The target is Immunity protein 50 from Bacillota.

Target sequence: MSELIETLNLLWAGSIKRIDFNLLKHSISLDIEVIENASVLKYEVIFEGVSAYFFSNNEGDERLQIEPYDEGDYLELTSIHYIKEGIGNIIIESQREKWTKNWYASANFVLEIWSSYLFIEAKSLSVNGRTFKA

Starting minibinder sequence: GSFLLSLLERLINRRSRRPTTKLNLNNDKIRRIFAERRGNVYDVTVVTRSEASADEVEAEVRSSPRFGDAEIVRSEDSADGGVALLLRFVNQ

The two are predicted to dock like this:
């Protein structure tokens, strides 16, 4: 698994040029560019067997402070982590709708996008065609 | 290659107008990195998990032709109980 972590480390602080959620194929794909040694390195990252994901703009009440789009803004993959055992159970416990507690998951990949988080539960990850079982 | 040195280079070569980046690392030496830009000067704080880890990080930075001349200041990170290394770089 250190090879997966080393591969993910190549992506940190990269620019996300495209992110696509394909619910029919159960996949999430990202096109990432990293500038290193004056070169632009391009990565295609594909999560497959995606059983759950969760996005939040920011922690706590800060999630509600949404800044207007500014020209020149871009999405950064600030960090990406693989957590083999997952982060534990994510359970939706609605105050009004008790049935939501039956909808639960974990996440074995955690992505920071600036101050936002994207949690992904996936069976595999490929980077430029090289596949890693999760 | 060194992941830390590669990450430092990526941070100083960013085109973002955002002055601060927080990175939570998944490794046994480094807990967090903060990076802040002021003009062509970058202040990077590396929060390590121990004094031993701080020694290793400092040695790694010093071994770099790019970053070896950085100013390094240590302090205790009371919030997390680790050692914070403040690194200052000038971007060419």
């Amino acid at each position: 698994m250190s090879e997966l972590i080393e591969t993910l480390n190549l992506l940190w602080a990269g620019s996300i040029k495209r992110i696509d959620f394909n619910l029919l194929k159960h996949s999430i794909s990202l096109d990432i560019e990293v500038i290193e040694n004056a070169s632009v390195l391009k990565y295609e990252v594909i999560f497959e067997g995606v059983s759950a994901y969760f996005f939040s703009n920011n922690e706590g009440d800060e999630r509600l402070q949404i800044e207007p789009y500014d020209e020149g803004d871009y999405l950064e993959l600030t960090s990406i982590h693989y957590i083999k055992e997952g982060i534990g159970n994510i359970i939706i416990e609605s105050q009004r709708e008790k049935w939501t507690k039956n909808w639960y998951a974990s996440a074995n990949f955690v992505l920071e996008i600036w101050s936002s988080y994207l949690f992904i539960e996936a069976k595999s990850l490929s980077v430029n065609g090289r596949t890693f079982k999760a | 290659g060194s992941f830390l040195l590669s990450l430092l280079e990526r941070l100083i070569n960013r085109r973002s107008r955002r002055p601060t980046t927080k990175l939570n690392l998944n490794n046994d030496k480094i807990r967090r990195i903060f990076a802040e830009r002021r003009g062509n000067v970058y202040d990077v704080t590396v929060v390590t998990r121990s004094e031993a880890s701080a020694d290793e990080v400092e040695a790694e930075v010093r071994s770099s032709p790019r970053f070896g001349d950085a100013e390094i200041v240590r302090s205790e990170d009371s919030a997390d109980g680790g050692v914070a290394l403040l690194l200052r770089f000038v971007n060419q």

Everything said here about binding, structures and outcomes alike, comes from computed predictions rather than measurements.

The first variant carried N26Y, at a binder loop residue that had hydrogen-bonded to the backbone of target Y82. The change was predicted to improve binding, and this design became the parent, the basis for further changes. The tyrosine gave up the hydrogen bond and rested against target H81. Contact between the rings may have been worth more than an exposed polar bond, for which water competes.

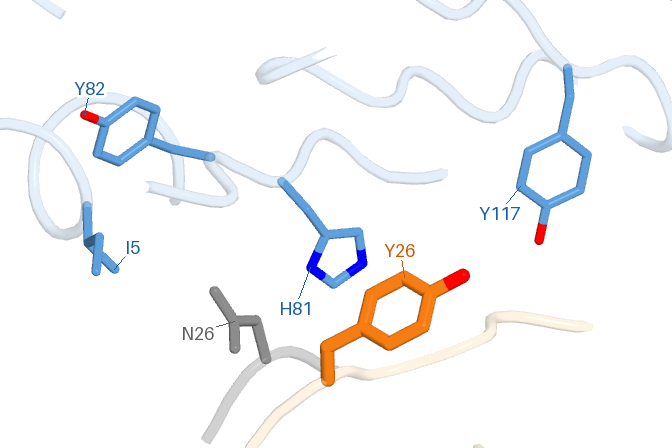
Binder change N26Y near target H81 and Y82, with the old side chain in gray, the new one in orange and target residues in blue. Dashes in these pictures mark polar contacts in a single prediction; some don't hold up in repeat predictions, and the text doesn't count them.

In the binder's first helix, N13G replaced an asparagine that only grazed target I35. This variant was less likely to bind, by the model, and was set aside. The glycine made no lasting contact with the target. Since the lost contact was so light, the cost may have come partly from glycine's tendency to loosen a helix.

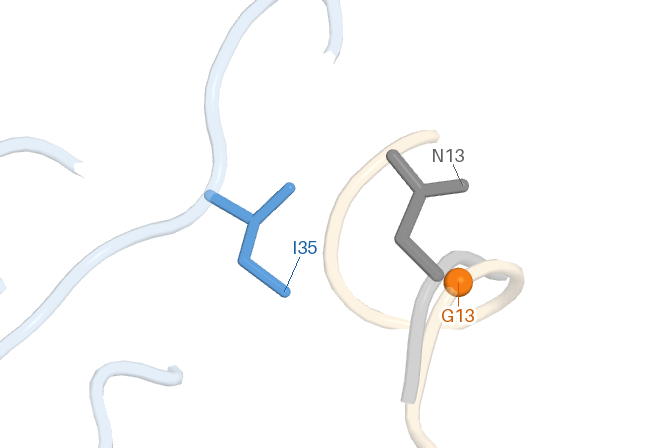
Binder change N13G beside target I35.

N24L and K29S, both in binder loops, were made together. N24 had hydrogen-bonded through its backbone to target H81 and E112 and also bonded to target Y117, while K29 had no regular partner on the target. The pair was predicted to be helpful, and both changes passed into the parent. L24 kept the backbone bonds but lost the one to Y117, and S29 stayed clear of the target. Binder R10 also lost its bond to the backbone of target L10. The contacts did not explain the gain, and neither change could be credited alone.

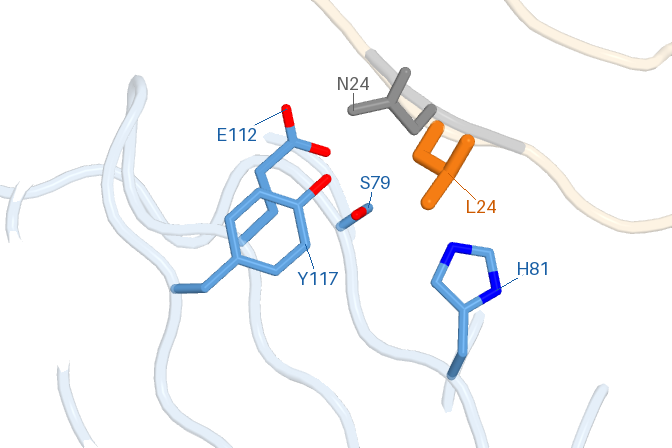
Binder change N24L among target H81, E112 and Y117.

L24H then altered the leucine whose backbone bonded to target H81 and E112. It was predicted to impair binding, so the leucine stayed. Histidine preserved those bonds and restored one to target Y117. An extra hydrogen bond was therefore no guarantee of a better design, perhaps because a polar side chain has to shed water to make it.

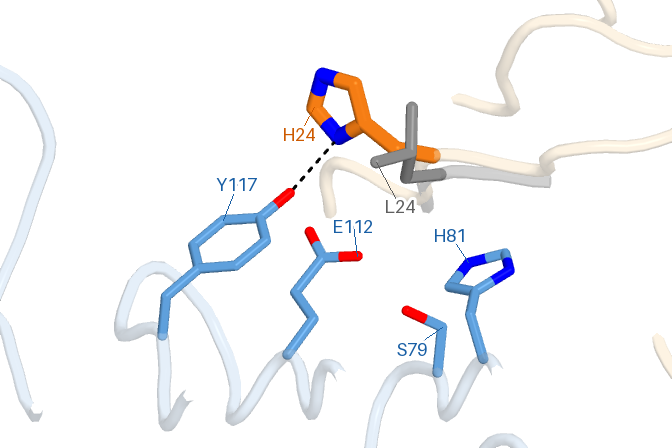
Binder change L24H with target H81, E112 and Y117.

On the binder's first strand, K22F replaced a lysine that brushed target T78, E112 and W114. By the model, this variant was far more likely to bind, and it became the parent. The phenylalanine settled against target W12, A13 and T78, and the binder shifted its pose. Binder N13 now lay against target I35, binder T20 met target T78, and binder R18 hydrogen-bonded to target S115.

The backbone bonds to target H81 and E112 passed from binder L24 to L23, which left target T78. Binder L24 now touched target W12, and binder L25 bonded to target H81. A flat, nonpolar ring probably suited the surface around W12 much better than a flexible, charged lysine, and seated the neighboring residues differently as a result.

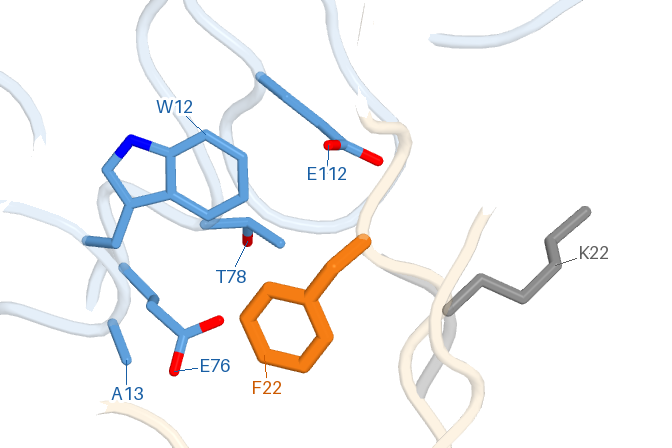
Binder change K22F near target W12, A13 and T78, with the old binder laid onto the new pose.

The next variant, E9L, changed a glutamate in the binder's first helix that lay against target E36. The change was predicted to be very harmful and was dropped. Leucine made no stable contact with the target. Removing an acid from beside another acid might have seemed attractive, and the contacts did not explain so large a penalty. One possibility was that E9 helped position the binder's nearby arginines.

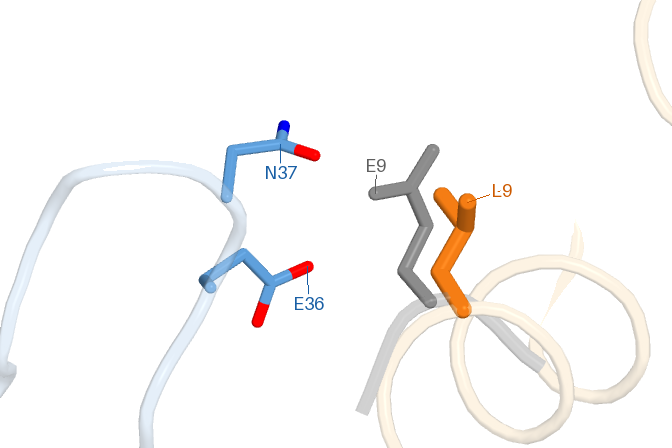
Binder change E9L near target E36 and N37.

Two binder loop changes, S16T and L25V, came next. S16 had nestled against target Y74 and W114, while L25 had touched target H81 and V110 and bonded to H81 through its backbone. Together they were predicted to impair binding severely, and neither was kept. T16 retained only W114, and V25 merely skimmed target W12 and H81. Binder R18, T20 and Y26 also lost their links to target S115, T78 and I83, respectively. Valine may have been too short to reach V110, or threonine too bulky for the loop, but the effects could not be separated.

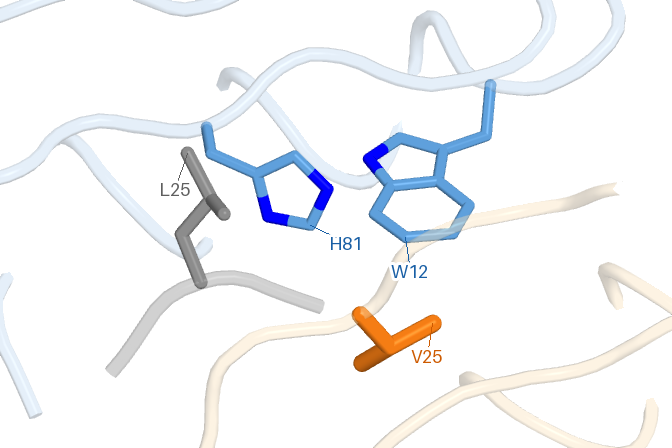
Binder change L25V near target W12 and H81, with the old binder laid onto the new pose.

L23I rearranged the side chain of the binder strand residue whose backbone bonded to target H81 and E112. The variant was much less likely to bind, by the model, and the parent stood. Isoleucine lost those bonds and made only faint contact with target W12, S79, E112 and Y117. Binder R17 gained a salt bridge to target D70, while binder R18 lost its bond to target S115. Isoleucine branches closer to the main chain than leucine, which may have kept the backbone from approaching its partners.

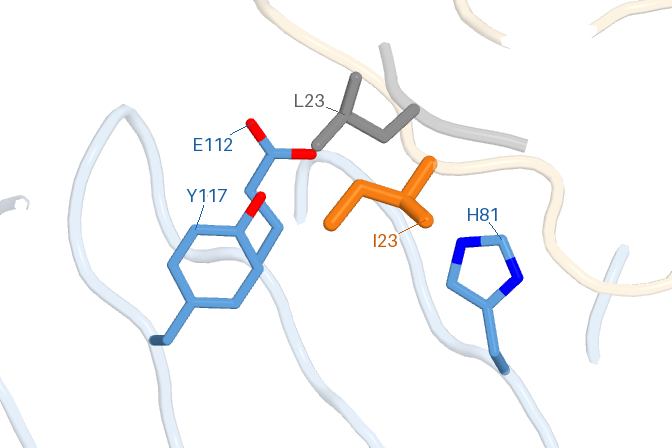
Binder change L23I with target H81, E112 and Y117.

With L24T, the change fell on the binder leucine that now leaned on target W12. A large loss of binding was predicted, and leucine was retained. Threonine only just reached target W12 and H81. Binder R10 regained its bond to the backbone of target L10, but binder L25 left target V110 and binder R18 left target S115. The shorter, more polar side chain probably covered the tryptophan poorly. Both polar replacements for L24 had thus fared worse, although they were made in different parents.

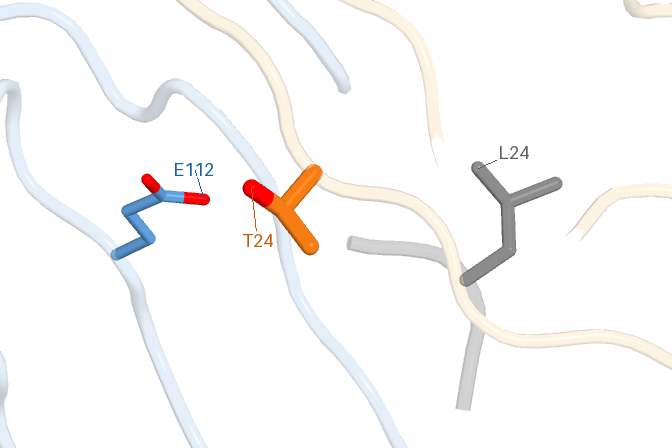
Binder change L24T near target E112, with the old binder laid onto the new pose.

Another variant combined N13A in the binder's first helix with R18L in the following loop. N13 had rested on target I35, and R18 had lain against target W114 while bonding to target S115. The combination was predicted to be harmless but no real improvement, so the parent was unchanged. A13 still touched I35 and L18 still touched W114, although the S115 bond disappeared, as did the contact between binder L7 and target W12. Nonpolar contact seemed sufficient at both positions, unless one change was offsetting the other.

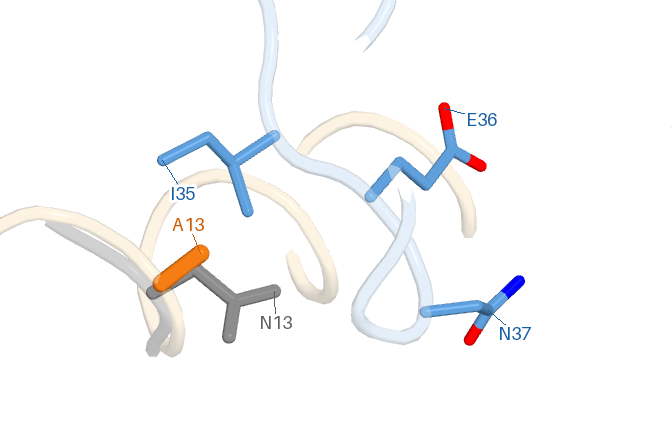
Binder change N13A beside target I35, E36 and N37.

L7T replaced a leucine in the binder's first helix that sat against target W12. It was predicted to be highly harmful and was not carried forward. The model could not place this binder reliably, leaving no new contacts to interpret. Threonine is smaller, more polar and less suited to helices than leucine, so it may have weakened both the helix and its hold on W12.

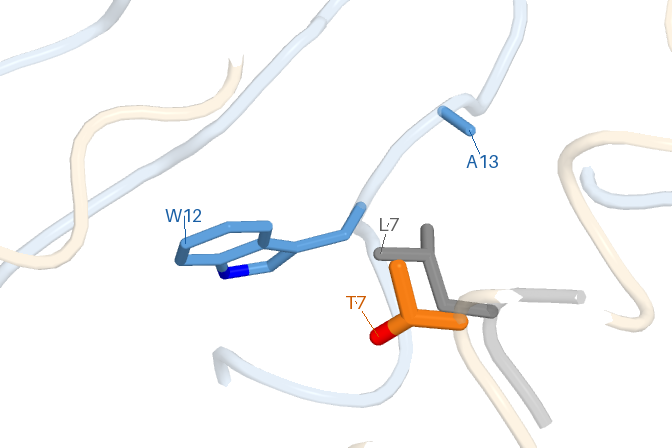
Binder change L7T near target W12 and A13.

In the binder loop after that helix, R14V removed an arginine that formed a salt bridge with target E76 and lay along target W114. The model made this variant less likely to bind, and R14 stayed. Valine kept the W114 contact but could not pair with E76. The backbone of binder R15 gained a bond to target Y74, while binder S16, R18 and T20 lost their links to target Y74, S115 and T78, respectively. Arginine probably served two purposes here, offering a long stem to the tryptophan and a positive tip to the acid.

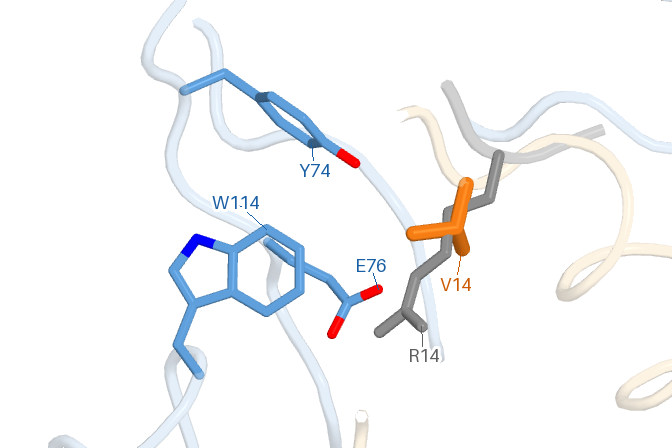
Binder change R14V among target Y74, E76 and W114.

E9L was then paired with T20L on the binder's first strand. In the parent, E9 touched target E36 and T20 touched target T78. The two changes were predicted to impair binding greatly and were discarded. Neither leucine held a contact with the target. Binder L23 lost its backbone bond to target E112 and binder L25 left target V110, although binder R10 bonded again to target L10. Because E9L had been very costly alone, this variant said little about T20L itself.

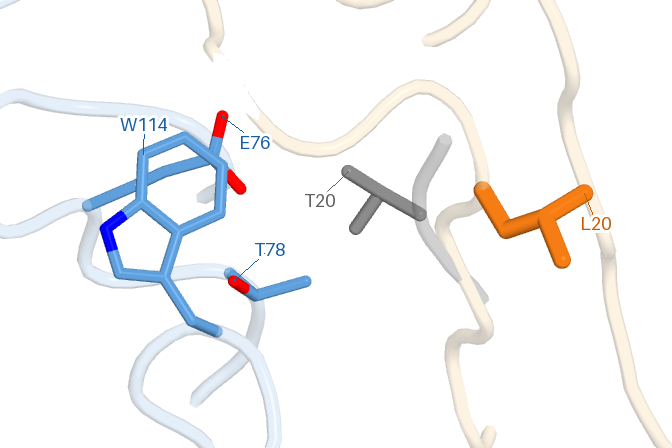
Binder change T20L near target E76, T78 and W114.

N13R put a long, charged side chain in place of the binder asparagine next to target I35. By the model, binding became far less likely, and the asparagine remained. The arginine found no consistent partner, and binder R18 and T20 lost their contacts with target S115 and T78. Taken with the glycine and alanine variants, this suggested that the position wanted a compact side chain able to rest on I35.

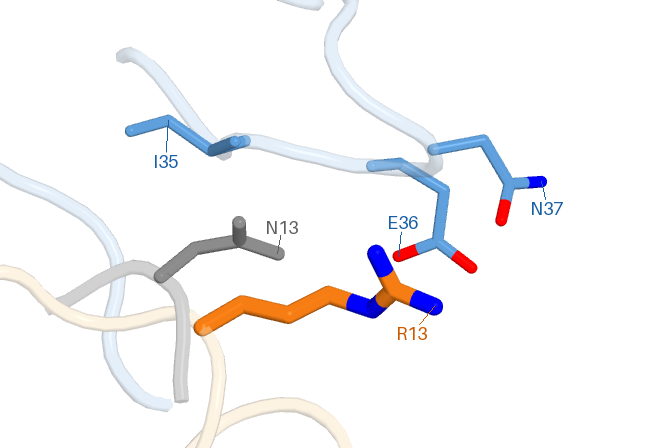
Binder change N13R beside target I35, E36 and N37.

Near the start of the binder's first helix, F3I replaced a phenylalanine that lay against target N9 and W12. The change was predicted to be strongly harmful and was left behind. No dependable bound arrangement emerged. Isoleucine is also hydrophobic, so the breadth and flatness of the ring may have mattered, or isoleucine's branching may have fitted the helix poorly.

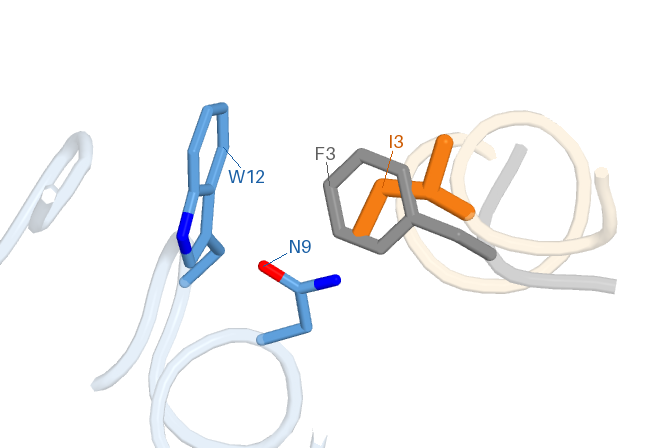
Binder change F3I with target N9 and W12.

F3R exchanged the same binder ring, with its contacts to target N9 and W12, for arginine. This too was predicted to impair binding badly, and F3 was kept. The position of the binder was again uncertain. Arginine can stack against tryptophan, but that evidently did not suffice here. The two replacements together pointed to a preference for an aromatic side chain.

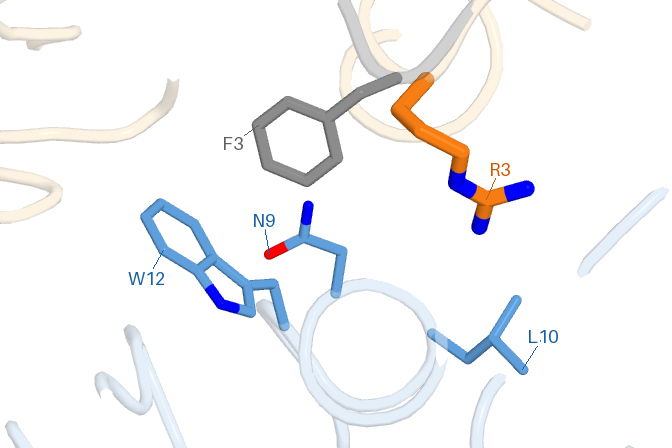
Binder change F3R with target N9, L10 and W12.

L23D introduced an acid at the binder strand position whose backbone bonded to target H81 and E112. It was predicted to be harmful, though less so than isoleucine, and was not adopted. Aspartate kept the H81 bond but lost the one to E112, possibly through repulsion between the acids. Binder L7, T20 and L25 lost contact with target W12, T78 and V110, respectively, while binder R10 recovered its bond to target L10. Both replacements suggested that a side chain can matter even where the bonds are made by the backbone.

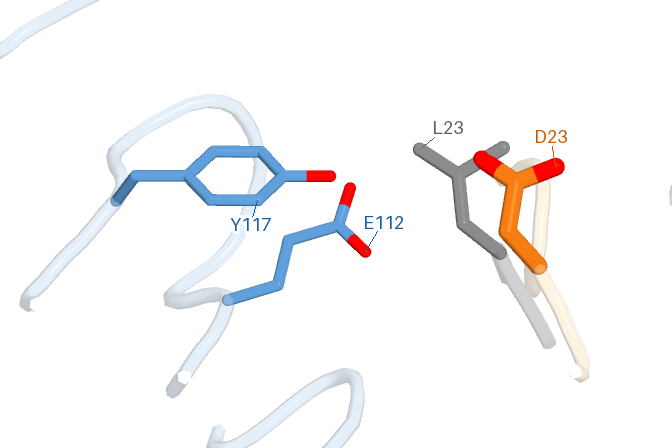
Binder change L23D near target E112 and Y117.

R14H altered the binder arginine that paired with target E76 and lay along target W114. This variant was much less likely to bind, by the model, and was set aside. Histidine hydrogen-bonded to E76 and to the backbone of target A13, and binder T20 also bonded to E76. However, the salt bridge and the residue's contact with W114 were gone. Binder L25 lost its V110 contact and its backbone bond to H81 on the target, and binder R18 lost target S115. Valine had preserved one of arginine's roles and histidine neither, which may explain the greater cost.

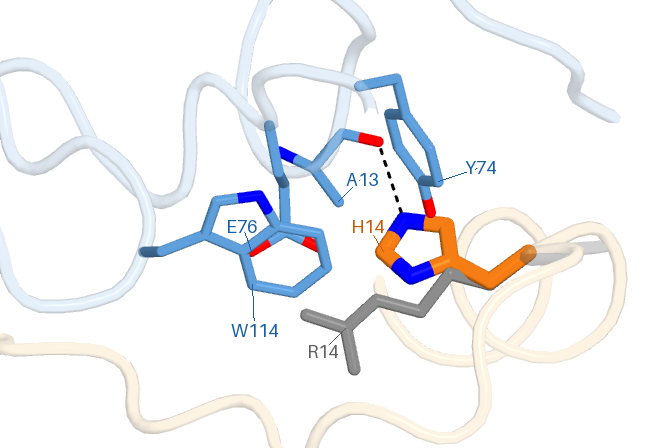
Binder change R14H among target A13, Y74, E76 and W114.

The best design overall was the parent carrying K22F, N24L, N26Y and K29S. It was predicted to bind far better than the starting design, with a confidently modelled interface.

Final sequence: GSFLLSLLERLINRRSRRPTTFLLLYNDSIRRIFAERRGNVYDVTVVTRSEASADEVEAEVRSSPRFGDAEIVRSEDSADGGVALLLRFVNQ

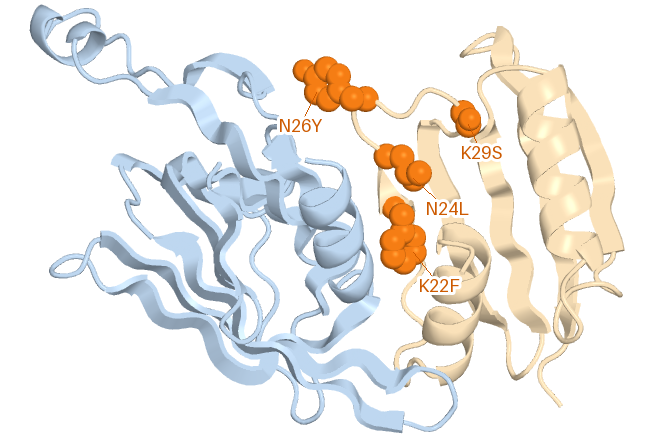
The whole final complex, with the target in pale blue, the binder in pale orange and the side chains that differ from the start as orange spheres.

For this target, the predictions favored surrounding W12 with large nonpolar side chains: aromatic rings at binder positions 3 and 22 and leucines at 7 and 24. They favored leucine at binder position 23, with its backbone bonded to target H81 and E112, followed by L25 against target H81 and V110 and Y26 against target I83. Binder position 14 did best with arginine, which reached both E76 and W114 on the target. Binder S6 and R10 supplied polar bonds to target E36, although neither was varied. Glutamate was preferred to leucine at binder position 9, and a compact residue suited position 13, beside target I35.

The changes to avoid, by these predictions, were smaller or more polar side chains around target W12, isoleucine or aspartate at binder position 23, glycine or arginine at 13, and loss of the arginine at 14. New hydrogen bonds did not make up for losing the close fit against the target's aromatic surfaces.